Designing a minibinder against a Shouchella DUF3168 domain-containing protein

Target, the DUF3168 domain-containing protein from Shouchella: MEHIDIINAIIKLIYKRTGLFVVPSGTVGDKPDYPYVSYTITSPYLAVHRGVEHEGMFSEQWECVVSLLFHVKNDALEAMGLSKAIAQYFKTQPAQQFLREHGIVWVSNDGFGNRDTFLTVSMERRHGFDVKLRTYETIQHTTASDFETIENIET

Starting minibinder: QSSHYPYGNKEFAIYLFKNVALTEFDLSSEEFKELLKYFGVESVFERLKKAKNNEEFKKAAKEVLEEWKKLKQ

The two are predicted to dock like this:
Amino acid sequence: MEHIDIINAIIKLIYKRTGLFVVPSGTVGDKPDYPYVSYTITSPYLAVHRGVEHEGMFSEQWECVVSLLFHVKNDALEAMGLSKAIAQYFKTQPAQQFLREHGIVWVSNDGFGNRDTFLTVSMERRHGFDVKLRTYETIQHTTASDFETIENIET
Amino acid sequence: QSSHYPYGNKEFAIYLFKNVALTEFDLSSEEFKELLKYFGVESVFERLKKAKNNEEFKKAAKEVLEEWKKLKQ
Repeated sequence: MEHIDIINAIIKLIYKRTGLFVVPSGTVGDKPDYPYVSYTITSPYLAVHRGVEHEGMFSEQWECVVSLLFHVKNDALEAMGLSKAIAQYFKTQPAQQFLREHGIVWVSNDGFGNRDTFLTVSMERRHGFDVKLRTYETIQHTTASDFETIENIET
Repeated sequence: QSSHYPYGNKEFAIYLFKNVALTEFDLSSEEFKELLKYFGVESVFERLKKAKNNEEFKKAAKEVLEEWKKLKQ
């Protein structure tokens, strides 16, 4: 599971539920019309356990944290409402079923709160939370002996 | 009045296009890359950058995606 696959699953969940665009955070000057959602991967790789070796394969569960930010024009309660609604949606059976079908397990939502930049004169209201997601990954490494004569194949 | 033109930034416009492609047309990430390779990123961008708002953008995106869908029948 690559991080792009996790982000694409989040885009599908949020966009299908709300019709809102989901875009990377931190792009200077670039944003869609309000309301919209932005994301940042704040913790890209959290080890859950040491992982398991079996017959030339390494398997592990790992977690990542994605910060979701809901951007709204003028209405702070709308921003809070969107953030809360999507945080709750992640906890529902349909959302968790969808995530499992993509190899993702929802772990928790944290850091729910206001994200306004109130020190500037701005019509933007921001609210968000951090979602922790877990995935399972198996990587193959070659125990070389029986396959070295056929290891002519490039990567 | 809008103080920015996100549809005039290529990378950003392609991100918005991906939102529509993956959701409304159920493209996989690999199909999306294949579409961009076939039409060319610049060609797709030229069609999308004309949009003035999200509604026009989604309409333009769907037109490109419908063309892709016909090619893959």

All structures and outcomes described here were predicted by computation, and none was measured in an experiment.

1. The first round changed Val20 to Phe in the starting binder, and predicted binding strongly favored the template, meaning the best design so far. In helix 1, valine had rested against target Phe21. Phenylalanine met target Tyr15 instead, and binder Leu16, Lys18 and Asn19 all lost contacts, suggesting that the larger ring disturbed the seating of the helix.

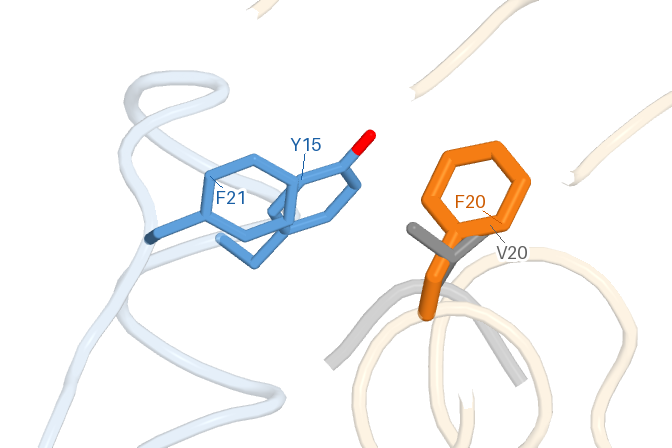
Val20 to Phe beside target Tyr15 and Phe21, with the old side chain gray, the new one orange and target residues blue. Only one of the repeated predictions is pictured each time, with dashes for its possible hydrogen bonds; the discussion ignores those that don't recur across predictions.

2. Introducing Glu24 to Ser and Phe57 to Trp was predicted to lower binding sharply. Glu24, in helix 1, had lain against target Tyr15 and hydrogen-bonded to it, while Phe57, in helix 4, had grazed target Phe21. The variant could not be placed reliably on the target. Serine may have been too short or tryptophan too bulky, but neither was tried alone.

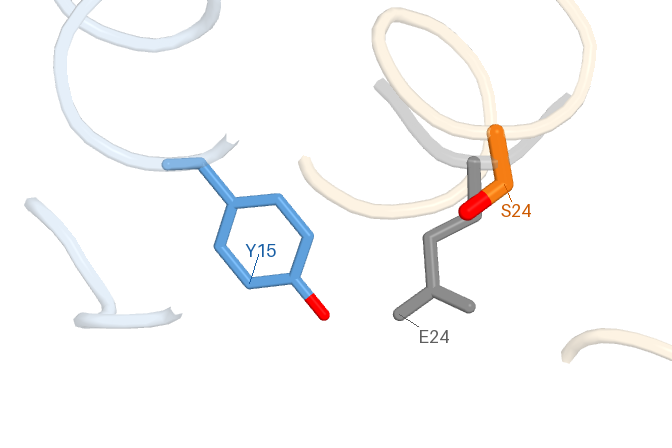
Glu24 to Ser, shown with target Tyr15.

3. The sequence containing Leu16 to Ile and Asn53 to Tyr was modelled to bind more loosely than the template. Leu16, in helix 1, had bridged target Phe21 and Pro32. Isoleucine, which branches closer to the backbone, reached only Phe21, and binder Asn19 lost its aromatic neighbors on the target. Loop position 53 only brushed target Asp33 before and after, so the visible losses lay in helix 1, though either substitution could have contributed.

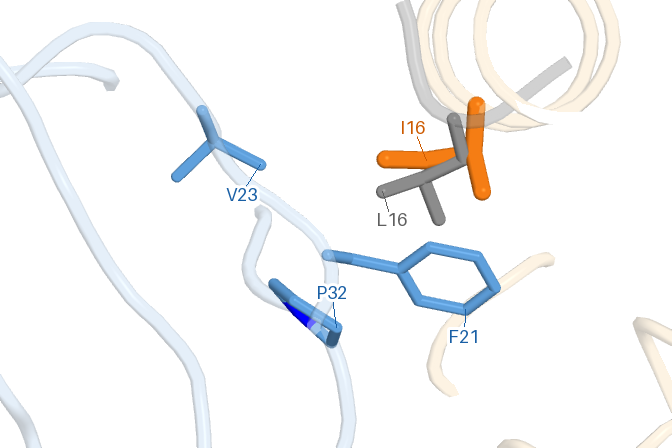
Leu16 to Ile among target Phe21, Val23 and Pro32.

4. Against the template, Pro6 to Ala won on predicted binding. This loop proline had only skimmed target Asp30 and Lys31, whereas alanine settled against Asp30. Proline's ring restricts the backbone, so removing it may have let the loop fit more closely. The variant became the new template.

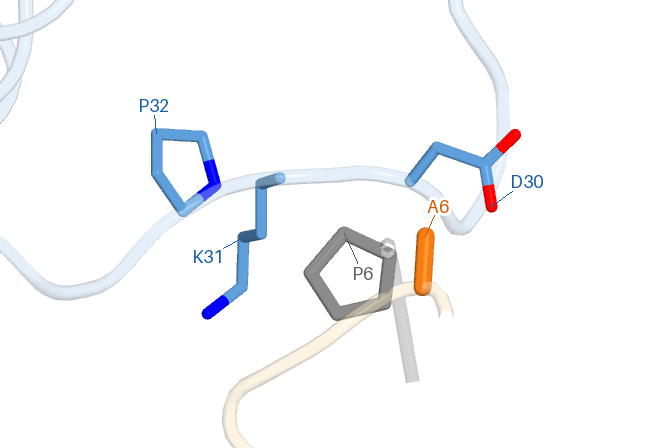
Pro6 to Ala near target Asp30, Lys31 and Pro32.

5. Leu22 to Phe gave what was predicted to be a much poorer binder than the template. From helix 1, leucine had leaned on Asn8 and Lys12 of the target helix, but phenylalanine hardly reached either. Binder Tyr15 also lost its contact with target Ile11 and its hydrogen bond to target Tyr39. A flat, rigid ring apparently fitted this surface less well than a branched aliphatic chain.

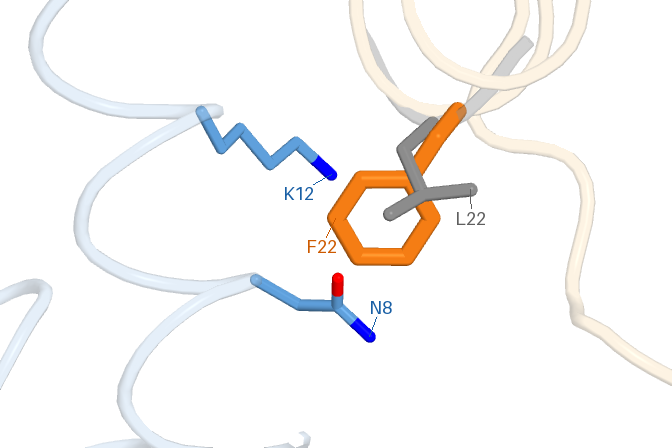
Leu22 to Phe opposite target Asn8 and Lys12.

6. With Tyr5 to Met and Thr23 to Trp together, the predicted advantage went to the template. Loop position 5 had no lasting target contact in either form. Thr23, in helix 1, had sat among target Ile11, Lys12, Tyr15 and Lys16. Tryptophan extended to target Asn8 and held Lys16 through a backbone hydrogen bond, but binder Tyr15 came away from target Ile11 and Tyr39. Local gains may thus have cost a better fit further along the helix.

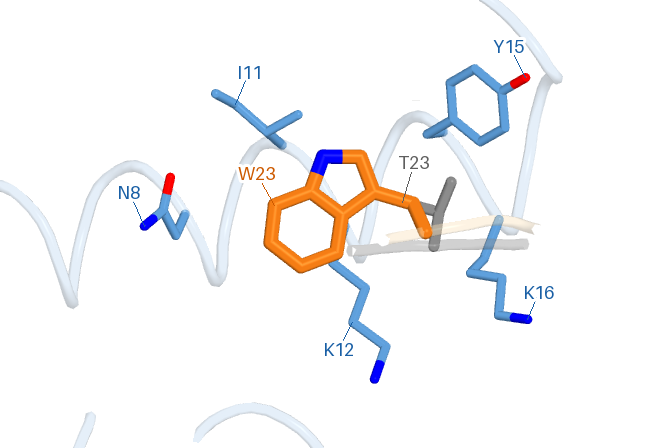
Thr23 to Trp with target Asn8, Ile11, Lys12, Tyr15 and Lys16.

7. Introducing Ala6 to Arg lowered predicted binding. Alanine's close contact with target Asp30 gave way to glancing ones with Asp30 and Lys31, and binder Asn9 lost its hydrogen bond to Asp30. Although arginine can pair with aspartate, no salt bridge appeared. Together with round 4, this suggested that the position suited a small residue without proline's constraint.

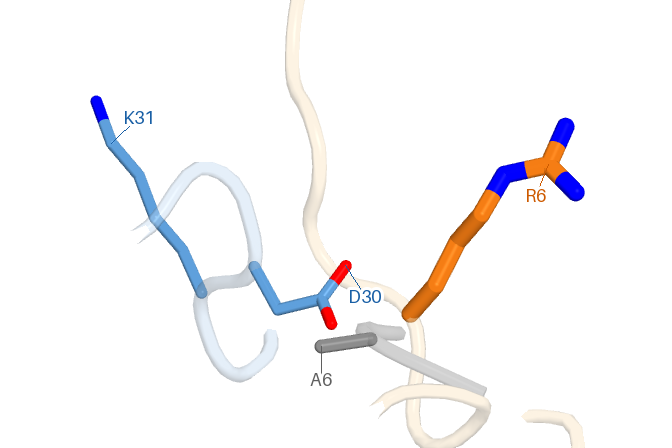
Ala6 to Arg beside target Asp30 and Lys31.

8. The sequence containing Phe12 to Leu and Leu22 to Glu, both in helix 1, was computed to bind far more loosely. Phe12 had spread across target Val23, Thr27, Asp30, Lys31 and Pro32, of which leucine retained only Asp30 and Lys31. Glu22 lost target Asn8 and scarcely met target Lys12, despite the opposite charge, and the binder shifted on the target. Lost nonpolar contact at either position could explain the result.

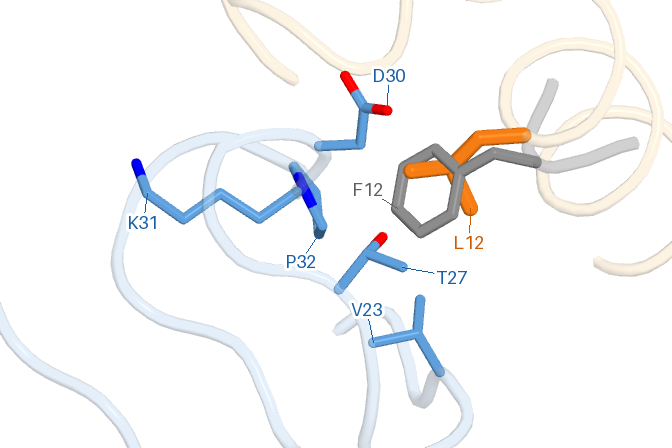
Phe12 to Leu with target Val23, Thr27, Asp30, Lys31 and Pro32.

9. Against the template, Phe12 to Asn with Asn54 to Met lost heavily on predicted binding. Small, polar Asn12 made only faint contact with target Thr27, Val28 and Asp30. In helix 4, Asn54 had touched target Phe21 and Asp33, hydrogen-bonding to Asp33 through both its backbone and its side chain. Methionine kept Phe21 and the bond from its own backbone, but could not replace the amide's bond to the target backbone. Both losses plausibly mattered.

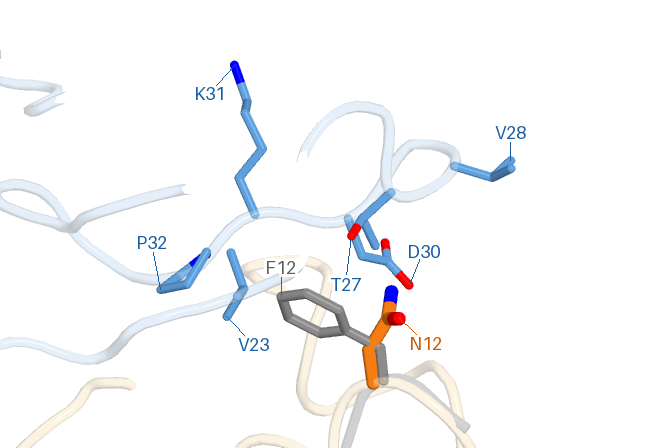
Phe12 to Asn with target Val23, Thr27, Val28, Asp30, Lys31 and Pro32.

10. Tyr5 to Trp left the binder about on par with the template in predicted binding. Tyrosine had found no stable partner, and tryptophan merely grazed target Gly29 and Asp30. The larger ring probably buried too little surface from this loop to matter, and it was not carried forward.

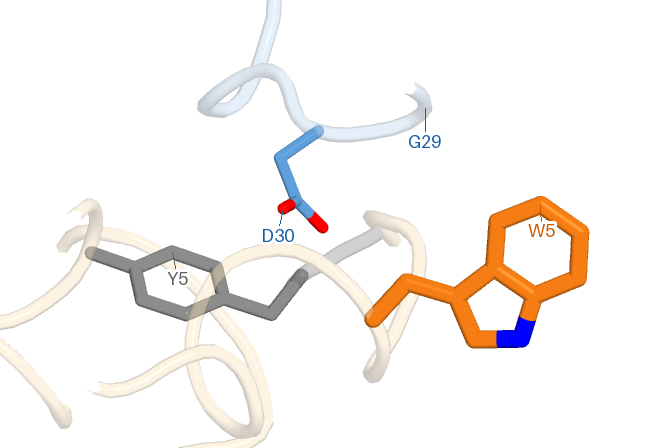
Tyr5 to Trp near target Gly29 and Asp30, with the old binder laid onto the new pose.

11. When Asn54 to His was compared with the template, predicted binding favored the template by a wide margin. No dependable bound arrangement emerged, so histidine's contacts were unknown. This lone substitution showed that position 54 mattered in its own right, perhaps because a ring could not reproduce the compact amide's fit against target Phe21 and the backbone of Asp33.

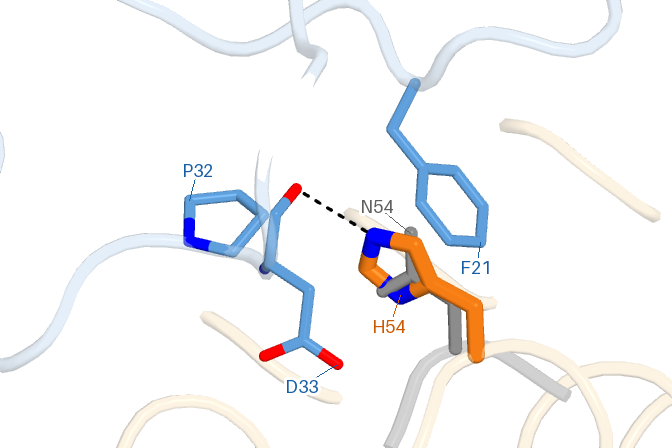
Asn54 to His beside target Phe21, Pro32 and Asp33.

12. Introducing Leu16 to His and Glu24 to Pro was expected to lower binding greatly, and the variant's position on the target was uncertain. Histidine put a polar ring where leucine had met target Phe21 and Pro32. Proline removed the group that had hydrogen-bonded to target Tyr15 and may also have distorted helix 1. Their effects could not be separated.

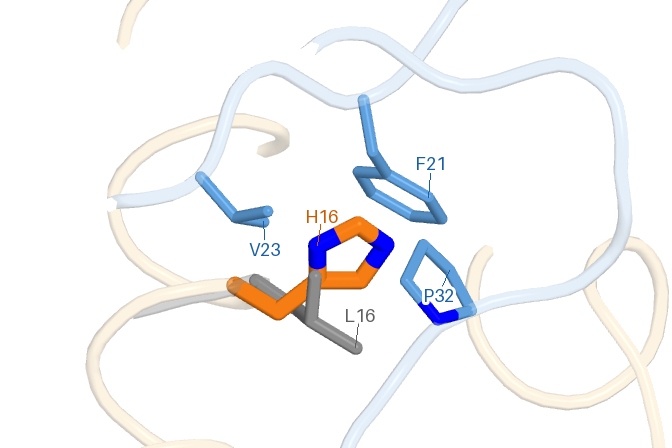
Leu16 to His with target Phe21, Val23 and Pro32, the variant laid onto the earlier design's pose.

13. The sequence containing Lys58 to Pro was predicted to bind far more loosely. Lys58 had stretched from helix 4 along target Tyr15 and Phe21 and hydrogen-bonded to the backbone of target Gly19. The variant yielded no trustworthy complex. Proline lacks lysine's reach and donor group and tends to break helices, any of which could have been responsible.

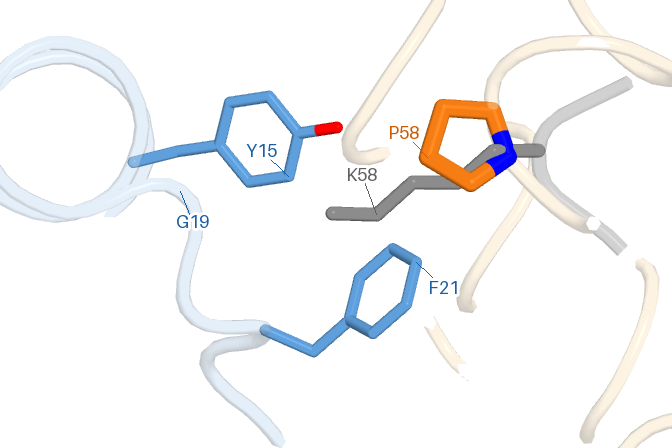
Lys58 to Pro near target Tyr15, Gly19 and Phe21.

14. Against the template, Asn54 to Tyr lost by a large margin on computed binding. As with histidine, the binder could not be positioned with confidence. This reinforced the inference that the space beside target Phe21 and Asp33 suited a small amide better than an aromatic ring.

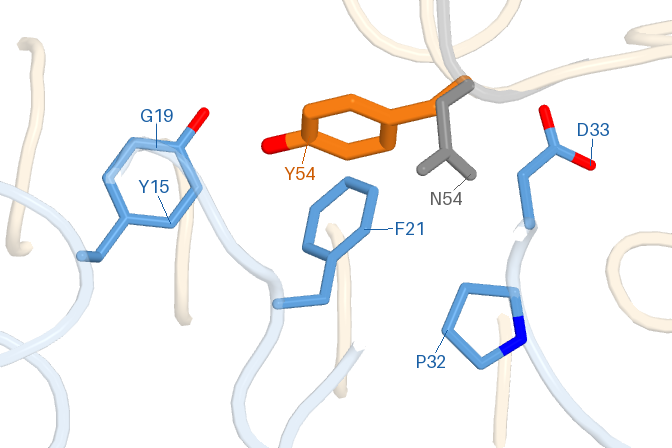
Asn54 to Tyr with target Tyr15, Gly19, Phe21, Pro32 and Asp33, the variant laid onto the earlier design's pose.

15. Asn19 to Val with Asn54 to Ile made a much poorer predicted binder than the template. Val19, in helix 1, still contacted target Ile11, Tyr15 and Phe21, and Ile54 still met target Phe21 and Asp33. However, the side-chain hydrogen bonds to the target backbone at Val22 and Asp33 were gone, and binder Tyr15 lost target Ile11 and Tyr39. Nonpolar contact apparently could not stand in for the amides, though the share of each was unresolved.

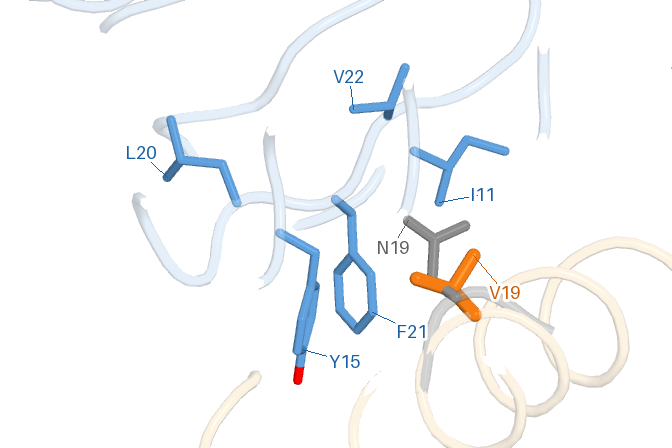
Asn19 to Val among target Ile11, Tyr15, Leu20, Phe21 and Val22.

16. For binder Tyr15 to Leu with Thr23 to Leu, the predicted advantage lay heavily with the template. The helix 1 tyrosine had covered target Ile11, Val23, Pro24 and Tyr39 and hydrogen-bonded to Tyr39, whereas leucine only brushed Pro24. Leu23 kept target Lys12 and Tyr15 but lost Ile11 and Lys16. Removing the tyrosine's ring and hydroxyl was a plausible cause, although it was not tested alone.

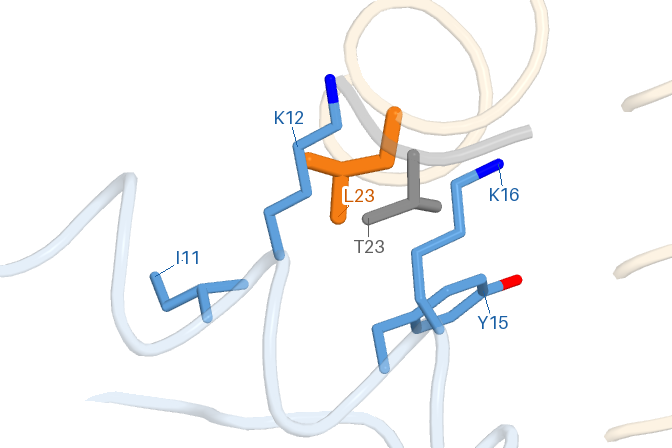
Thr23 to Leu facing target Ile11, Lys12, Tyr15 and Lys16.

17. Introducing Tyr5 to Ser and Thr23 to Ala raised predicted binding, and both were kept. Ser5 lightly touched target Asp30, where tyrosine had made no steady contact. Ala23 gave up threonine's wider contacts, staying against target Tyr15 and hydrogen-bonding through its backbone to target Lys16. That bond had also appeared in losing variants, so the contacts did not readily explain the gain. Alanine's preference for helices may have helped, but neither substitution could be credited alone.

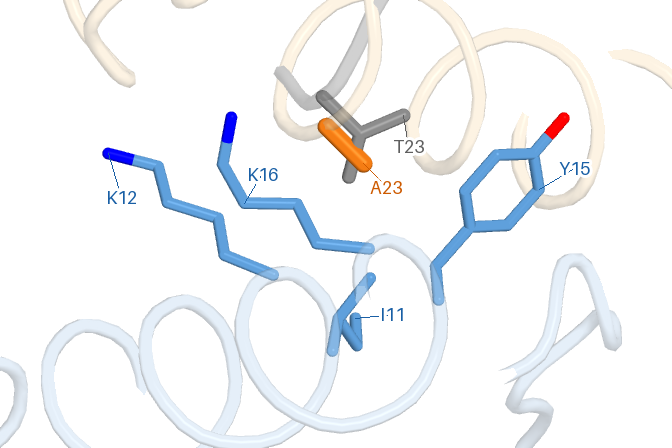
Thr23 to Ala facing target Ile11, Lys12, Tyr15 and Lys16.

The best design overall carried Tyr5 to Ser, Pro6 to Ala and Thr23 to Ala. It was predicted to bind far better than the starting minibinder, with a confidently modelled interface.

Final minibinder: QSSHSAYGNKEFAIYLFKNVALAEFDLSSEEFKELLKYFGVESVFERLKKAKNNEEFKKAAKEVLEEWKKLKQ

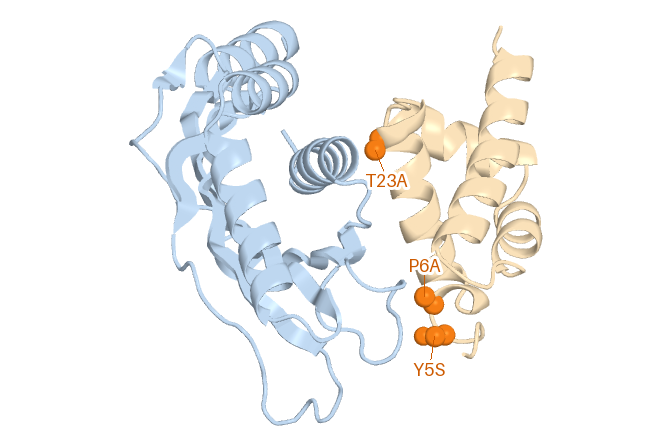
The whole final complex, with the target pale blue, the binder pale orange and the side chains that differ from the start as orange spheres.

The predictions favored keeping the interface carried by binder helices 1 and 4. In helix 1, that meant aromatic Phe12 against target Val23 and the loop from Asp30 to Pro32, and binder Tyr15 reaching target Tyr39. It also meant aliphatic side chains of moderate size, with Leu16 and Val20 on target Phe21 and Leu22 on target Asn8 and Lys12. The preferred designs retained hydrogen bonds to the target backbone from Asn19, Asn54 and Lys58, and from Glu24 to the side chain of target Tyr15. Support was firmest for Val20, Leu22, Asn54 and Lys58, each of which was replaced on its own.

Predicted gains came with small residues: alanine at binder position 6, and serine at 5 together with alanine at 23. The predictions disfavored aromatic rings at binder positions 20, 22 and 54, arginine at 6, proline in the contacting helices, and designs that traded the backbone-binding amides for nonpolar side chains.